# Designing a nanobody against a Sharpea azabuensis ABC transporter

The target, from an ABC transporter of Sharpea azabuensis and possibly just one domain of it: MARFDGTVLENICLWNSPDQNLIPSVLEDSGLKDINHIFSDGLDTMICEGGKNLSGSQKQRIAIARALYAKKAILVH

The starting nanobody: QVQLQESGGGLVQAGGSLRLSCAVSGITLSRRLMYWYRQAPGKQRELVAIIYSLGDIKYADSAKGRFTISRDNTKNTVYLQMDNLKPEDTAVYYCNAWKGTSEYWGQGTQVTVSS

Backbone model:
């Protein structure tokens, strides 16, 4: 799932640019509203080695967030 | 306080080159997601290039092979080298950075490419 090394923000947005109006709703809808309790540096948390050290729950929430962000980004553009 | 300042724009003939700079203060650029965007008159702002936190780079199709994004962490500056410029590259160019959930933009620098 998290095959792109980089920050949590980067893994959610991928090629789509981050959007200040979309990110909060995506975080809430993917179960990441309390992101600073889920990831040590919130959106700035670095994911390395394809997410080797992430829990299954963390990986799943990133995957959901990624899918939601891609869908919402298309609708806005 | 985060501030971004673009520079290096100007008037250039088709086929020419320009190097844009985005000087950043208030955050470090080391391992930080940075973007270049542009907005031509009457068009929506469009993504040009991305440099990811670990150095991966992606370009819009319109920029591939002609533009190069890079960063100099010692100067806290991101660059966009633009080669083989065309009139359709005429636009205001913006850099963009994120810190947490906060988004920051520069004021933009005008690039005008004459035929």

The site is made mostly of target loops: F4 to T7, L14 to Q20, and L43, D44 and M46. Target helices contribute L9, E10, I23 and L27. Residues are numbered sequentially along each chain, without an antibody numbering scheme. Every structure and outcome here is computed, and none comes from a binding experiment.

Each mutant is made from the best design so far, the incumbent, and is compared with it.

## 1. What does T to Y at position 101 do?

Predicted binding is essentially unchanged. The binder's T101, in CDR3, rests against the target's L43. Tyrosine keeps that contact and extends to the target's I23, L27 and I35, a hydrophobic patch that seems a natural partner for an aromatic ring. The contacts do not explain why the extra reach earns nothing. The starting design remains the incumbent.

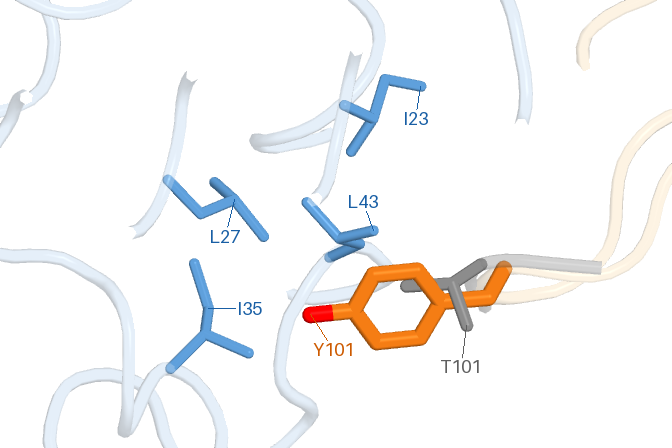
T to Y at position 101 beside the target's I23, L27, I35 and L43, with the old side chain in gray, the new one in orange and target residues in blue. Only one of the repeated predictions is pictured each time, with dashes for its possible hydrogen bonds; some don't hold up in repeat predictions, and the text doesn't count them.

## 2. How does W to L at position 98 fare?

This substitution is expected to hurt. The binder's W98, also in CDR3, lies against the target's L9, P18, D19, Q20 and I23. With leucine, the model cannot place the nanobody with confidence, so there are no new contacts to compare. Leucine is hydrophobic too, but it probably lacks the broad, flat surface needed to span these residues. W98 stays.

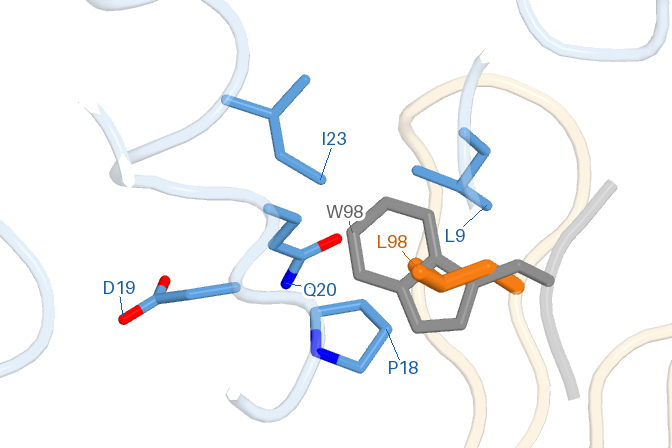
W to L at position 98, with the target's L9, P18, D19, Q20 and I23.

## 3. What comes of T to S at position 28 together with Y to F at position 52?

The pair leaves predicted binding about where it was. Position 28, in CDR1, has no consistent contact with the target as either residue. In CDR2, Y52 sits against the target's F4 and E10 and hydrogen bonds to the backbone of L14. Phenylalanine lacks the hydroxyl and loses that bond, but its ring touches F4, E10, L14 and W15.

Elsewhere, the binder's R31 meets the target's M46, R32 forms a salt bridge with D44, and E103 reaches Q20. The hydroxyl may be dispensable, though the paired substitutions and these shifts could mask a cost. Neither substitution is kept.

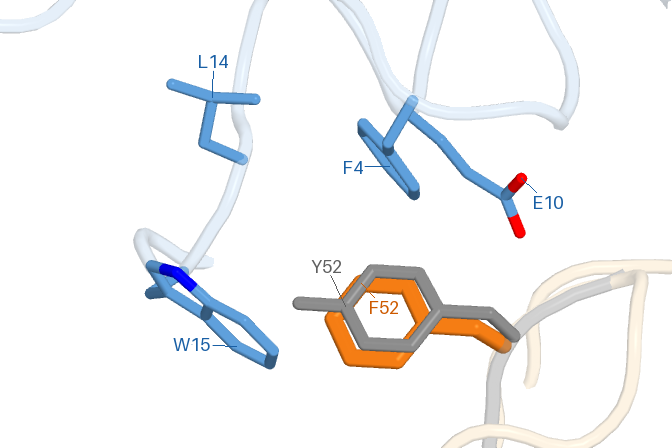
Y to F at position 52, with the target's F4, E10, L14 and W15.

## 4. What happens with Y to H at position 35?

Predicted binding is improved. The binder's Y35, assigned here to CDR1, touches the target's S17 and P18. The smaller histidine touches only P18, while the binder's R31 gains a contact with the target's M46.

One reading is that tyrosine is a little bulky for this spot beside the target loop, and a smaller residue lets the nanobody settle more comfortably. The mutant with H35 becomes the incumbent.

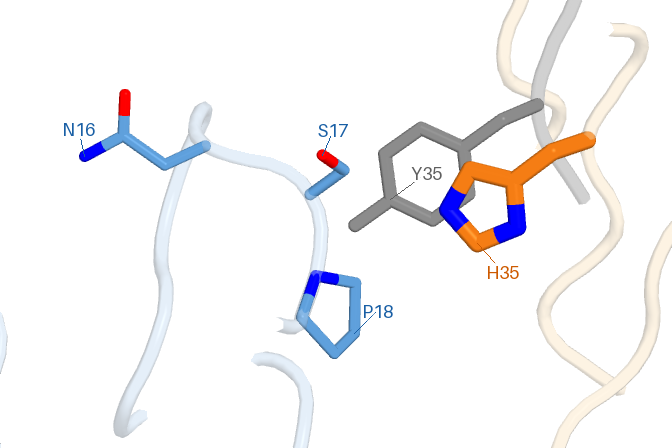
Y to H at position 35, with the target's N16, S17 and P18.

## 5. What is the effect of S to D at position 53?

The result is a large predicted loss. The binder's S53, in CDR2, hydrogen bonds to the target's E10 through both its backbone and its side chain. The aspartate mutant has no reliable docked arrangement.

A serine hydroxyl can donate a hydrogen bond to a glutamate at close range. Aspartate normally cannot, and it also brings more bulk and a like charge, any of which could disrupt the pairing. S53 is retained.

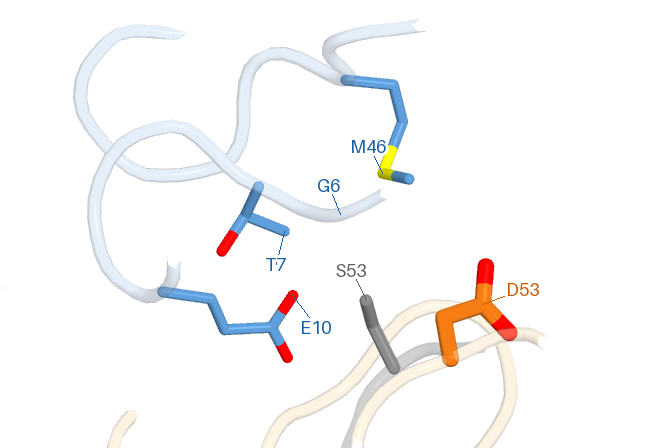
S to D at position 53, with the target's G6, T7, E10 and M46.

## 6. Where does L to V at position 33 lead?

By the model, this mutant is less likely to bind. In the incumbent, L33 of CDR1 touches the target's E10 and P18. The shorter valine still meets E10 but loses P18, which suggests that leucine's length matters for bridging them.

The binder's R32 gains a salt bridge with the target's D44, and its framework residue Y37 gains a hydrogen bond to S17. These evidently fall short of compensating, and L33 stays.

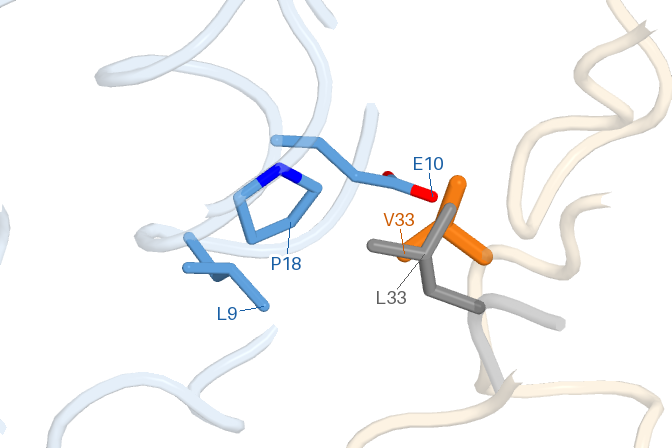
L to V at position 33, with the target's L9, E10 and P18.

## 7. What does G to V at position 100 change?

Predicted binding is reduced. The backbone of the binder's G100, in CDR3, hydrogen bonds to the target's D44. Valine loses that bond and only grazes L9, L43 and D44. The neighboring binder residue T101 also loses its contact with L43, although Y37 picks up a hydrogen bond to the target's S17.

Glycine allows close approaches and backbone shapes that a branched residue resists, and the loop probably relies on that freedom. The glycine is kept.

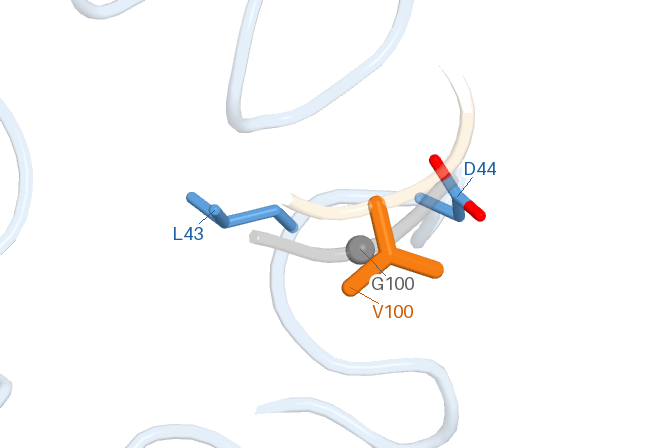
G to V at position 100, with the target's L43 and D44.

## 8. How does the model respond to K to V at position 58?

It predicts no real difference in binding. In the incumbent, K58 of CDR2 hydrogen bonds to the backbone of the target's W15. Valine cannot make that side-chain bond and instead leans against the tryptophan. A polar contact seems to be traded for a nonpolar one of similar worth. The incumbent keeps K58.

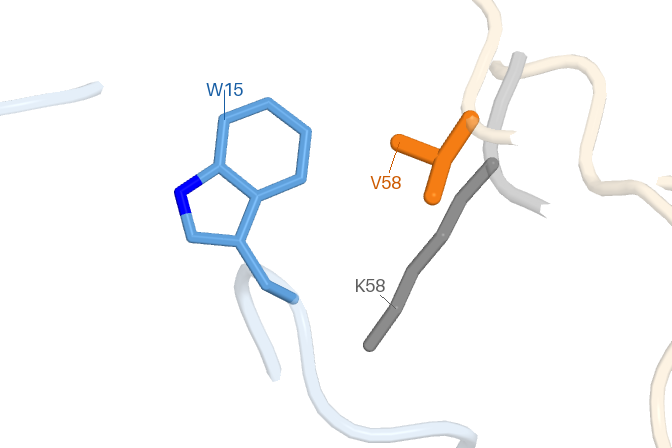
K to V at position 58, with the target's W15.

## 9. What follows from L to Q at position 54?

There is neither a predicted gain nor a predicted loss. The binder's L54, in CDR2, lies along the target's D5, G6 and M46. The polar glutamine touches only D5, and the salt bridge between the binder's R32 and the target's D44 appears. Leucine's hydrophobic contact with M46 may be worth little, or its loss may be offset. The substitution is not carried forward.

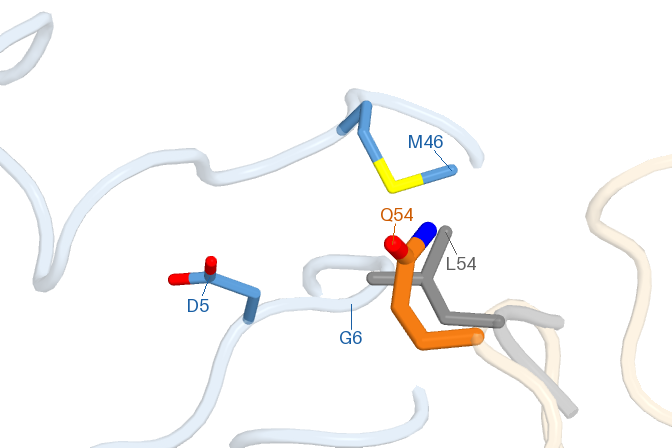
L to Q at position 54, with the target's D5, G6 and M46.

## 10. What about S to N at position 53?

This substitution is expected to hurt badly. In place of serine's backbone and side-chain hydrogen bonds to the target's E10, the model offers no dependable picture of the complex at all.

Asparagine is neutral and can donate hydrogen bonds, so charge repulsion cannot be the whole explanation at this position. Both asparagine and aspartate are larger than serine, which points to a need for a small side chain with the right geometry. S53 stays.

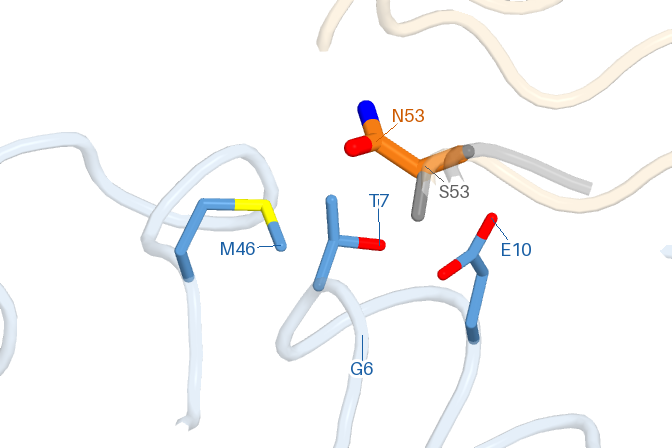
S to N at position 53, with the target's G6, T7, E10 and M46.

## 11. How does L to W at position 33 turn out?

It gives a predicted loss. Tryptophan keeps leucine's contacts with the target's E10 and P18 and adds L9 and C13. The binder's R32 again pairs with the target's D44.

The wider contact does not itself explain the result, though the large ring may crowd this part of the interface. With the smaller valine also unfavorable, position 33 seems to suit a side chain of about leucine's size and shape. The incumbent is unchanged.

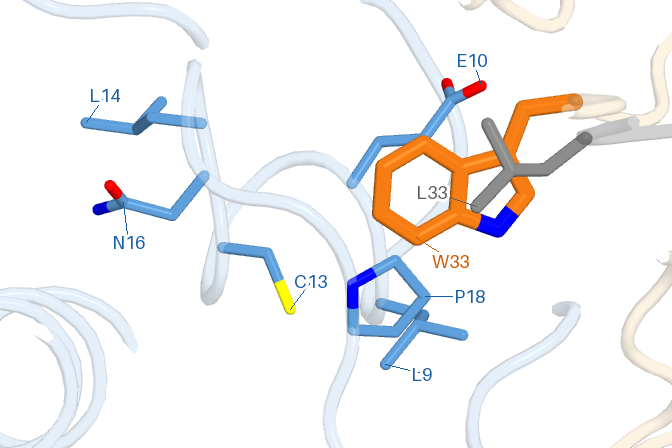
L to W at position 33, with the target's L9, E10, C13, L14, N16 and P18.

## 12. What does L to K at position 54 bring?

Predicted binding holds roughly level. Lysine keeps leucine's contacts with the target's D5 and M46 but loses G6, and the binder's R32 gains its salt bridge with D44. A positive charge near D5 might look attractive, yet the lysine only rests against that residue and forms no salt bridge. L54 remains for this round.

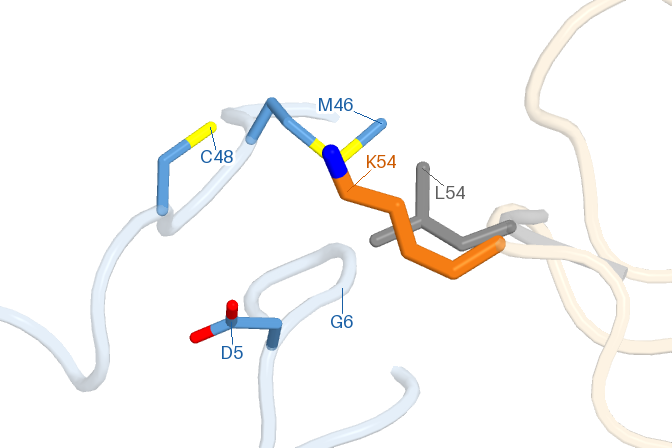
L to K at position 54, with the target's D5, G6, M46 and C48.

## 13. How does L to I at position 54 compare?

The mutant is about as likely to bind as the incumbent, by the model. Isoleucine branches closer to the backbone and keeps only the contact with the target's D5, giving up G6 and M46. No new contact appears elsewhere.

With polar, charged and hydrophobic replacements all faring alike, position 54 looks tolerant. The incumbent is still the starting design with H35.

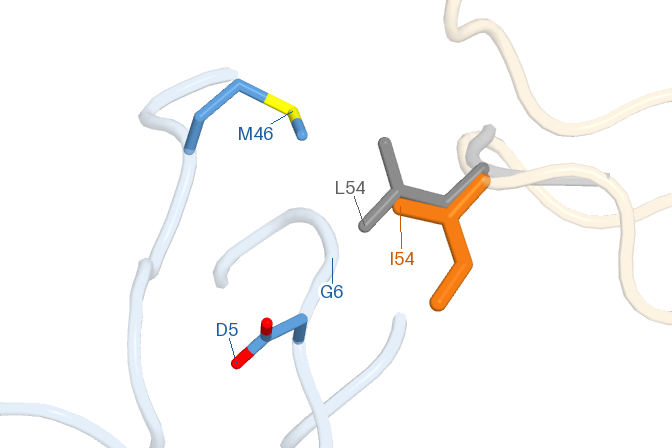
L to I at position 54, with the target's D5, G6 and M46.

## 14. What happens with I to K at position 50?

This substitution is expected to help. In the incumbent, I50 of CDR2 only brushes the target's S17. Lysine hydrogen bonds to S17 and to the backbone of W15. Nearby, the binder's H35 leaves P18 for S17, which it now touches and hydrogen bonds to.

The target loop offers oxygen atoms that isoleucine cannot bond with. A long, flexible side chain ending in a hydrogen bond donor can reach them, which plausibly accounts for the predicted gain. The new incumbent carries H35 and K50.

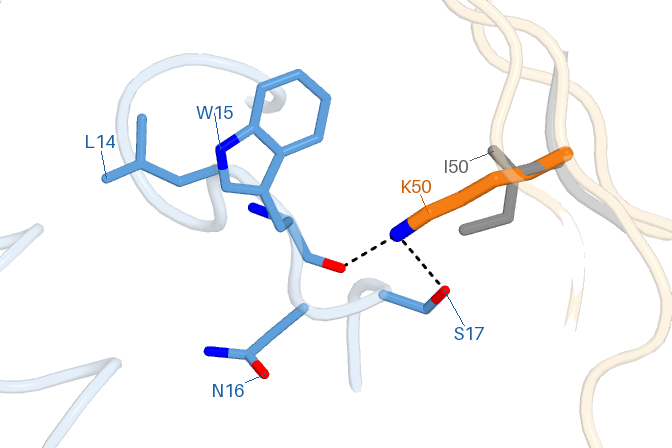
I to K at position 50, with the target's L14, W15, N16 and S17.

## 15. What comes of H to I at position 35 together with L to M at position 54?

Together they yield a predicted gain. The binder's I35 gives up histidine's hydrogen bond to the target's S17 and makes only glancing contact with S17 and P18. M54 keeps D5 and M46 but loses G6. Meanwhile, the binder's K50 adds a hydrogen bond to the backbone of the target's N16.

Both substituted positions make less contact than before, so the benefit may be indirect, perhaps through better placement of K50. Neither substitution is tested alone, and neither can take the credit. Both are carried forward, giving an incumbent with I35, K50 and M54.

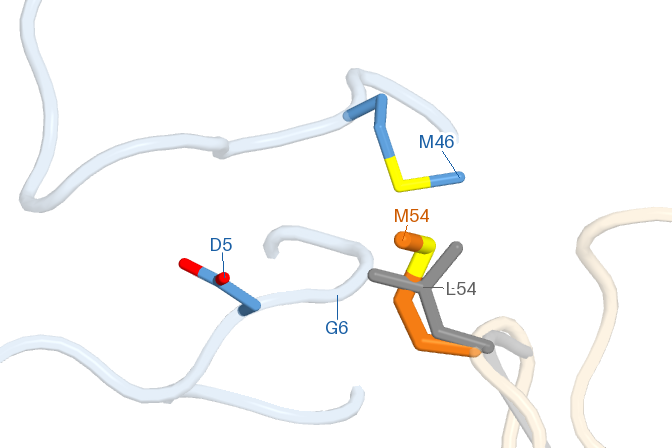
L to M at position 54, with the target's D5, G6 and M46.

## 16. What is the effect of S to F at position 53?

Predicted binding is sharply reduced. The incumbent's S53 still holds the target's E10 through backbone and side chain, whereas the phenylalanine mutant cannot be docked with any certainty. The ring is bulky and has no hydroxyl to offer the glutamate. Acidic, neutral polar and aromatic replacements all give large predicted losses, consistent with a tight space suited to serine. S53 is kept.

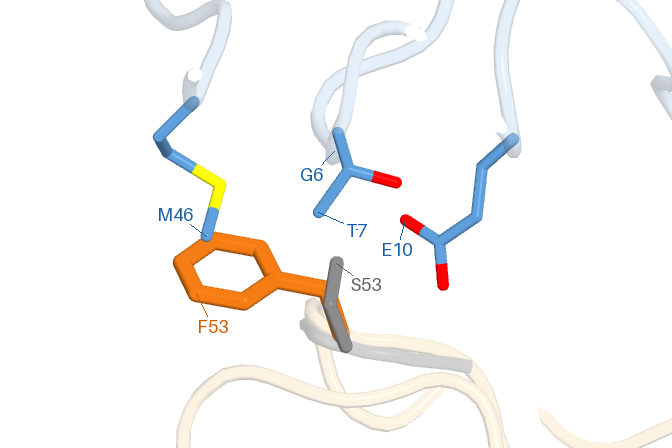
S to F at position 53, laid onto the earlier design's pose, with the target's G6, T7, E10 and M46.

## 17. How does Y to S at position 52 fare?

The model makes this mutant far less likely to bind. In the incumbent, Y52 sits against the target's F4, E10 and W15 and hydrogen bonds to the backbone of L14. Serine retains just a faint contact with E10. The binder's K50 also loses its bonds to the target's S17 and the backbone of N16.

Phenylalanine, tested in a paired mutant, keeps the ring without the hydroxyl and is tolerated. Serine keeps a hydroxyl without the ring and is not. The ring therefore seems to be what matters most, and it may also help hold K50 against the target loop. Y52 stays.

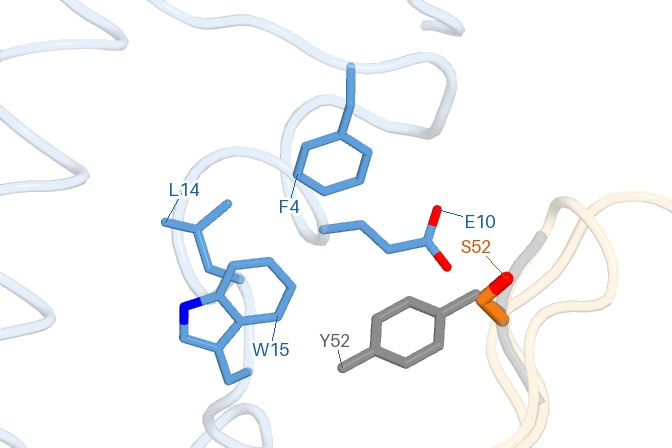
Y to S at position 52, with the target's F4, E10, L14 and W15.

## The final design and what this target wants

The best design overall is the mutant from step 15: QVQLQESGGGLVQAGGSLRLSCAVSGITLSRRLMIWYRQAPGKQRELVAKIYSMGDIKYADSAKGRFTISRDNTKNTVYLQMDNLKPEDTAVYYCNAWKGTSEYWGQGTQVTVSS

It differs from the start by Y to I at position 35, I to K at position 50 and L to M at position 54. Its predicted binding is greatly improved over the starting design, though the modelled interface is only moderately confident.

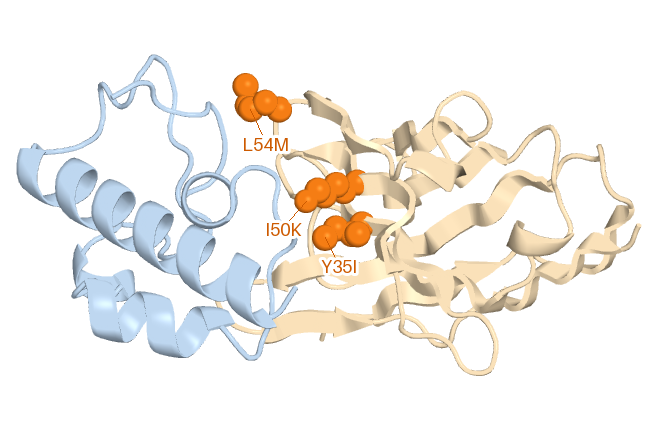
The whole final complex, with the target in pale blue, the binder in pale orange and the side chains that differ from the start as orange spheres.

The predictions favor an interface centered on CDR2. That means a small serine at binder position 53 to hydrogen bond with the target's E10, and an aromatic ring at 52 against F4, E10 and W15. At 50 they favor lysine, which donates hydrogen bonds to the target loop from W15 to S17.

Around that center, they favor leucine at binder position 33 to bridge the target's E10 and P18, and something smaller than tyrosine at 35. In CDR3, they favor a broad tryptophan at 98 over the target's L9, P18 to Q20 and I23, and glycine at 100 to bring the backbone up to D44. Binder positions 54, 58 and 101 tolerate the single substitutions tried, with no predicted gain.

The changes to avoid, by the model, are enlarging S53, removing the rings at 52 or 98, shrinking or enlarging L33, and putting a branched side chain at 100. Extra contact alone is a poor guide, since the predictions reward neither a larger residue at 33 nor one at 101 for touching more of the target.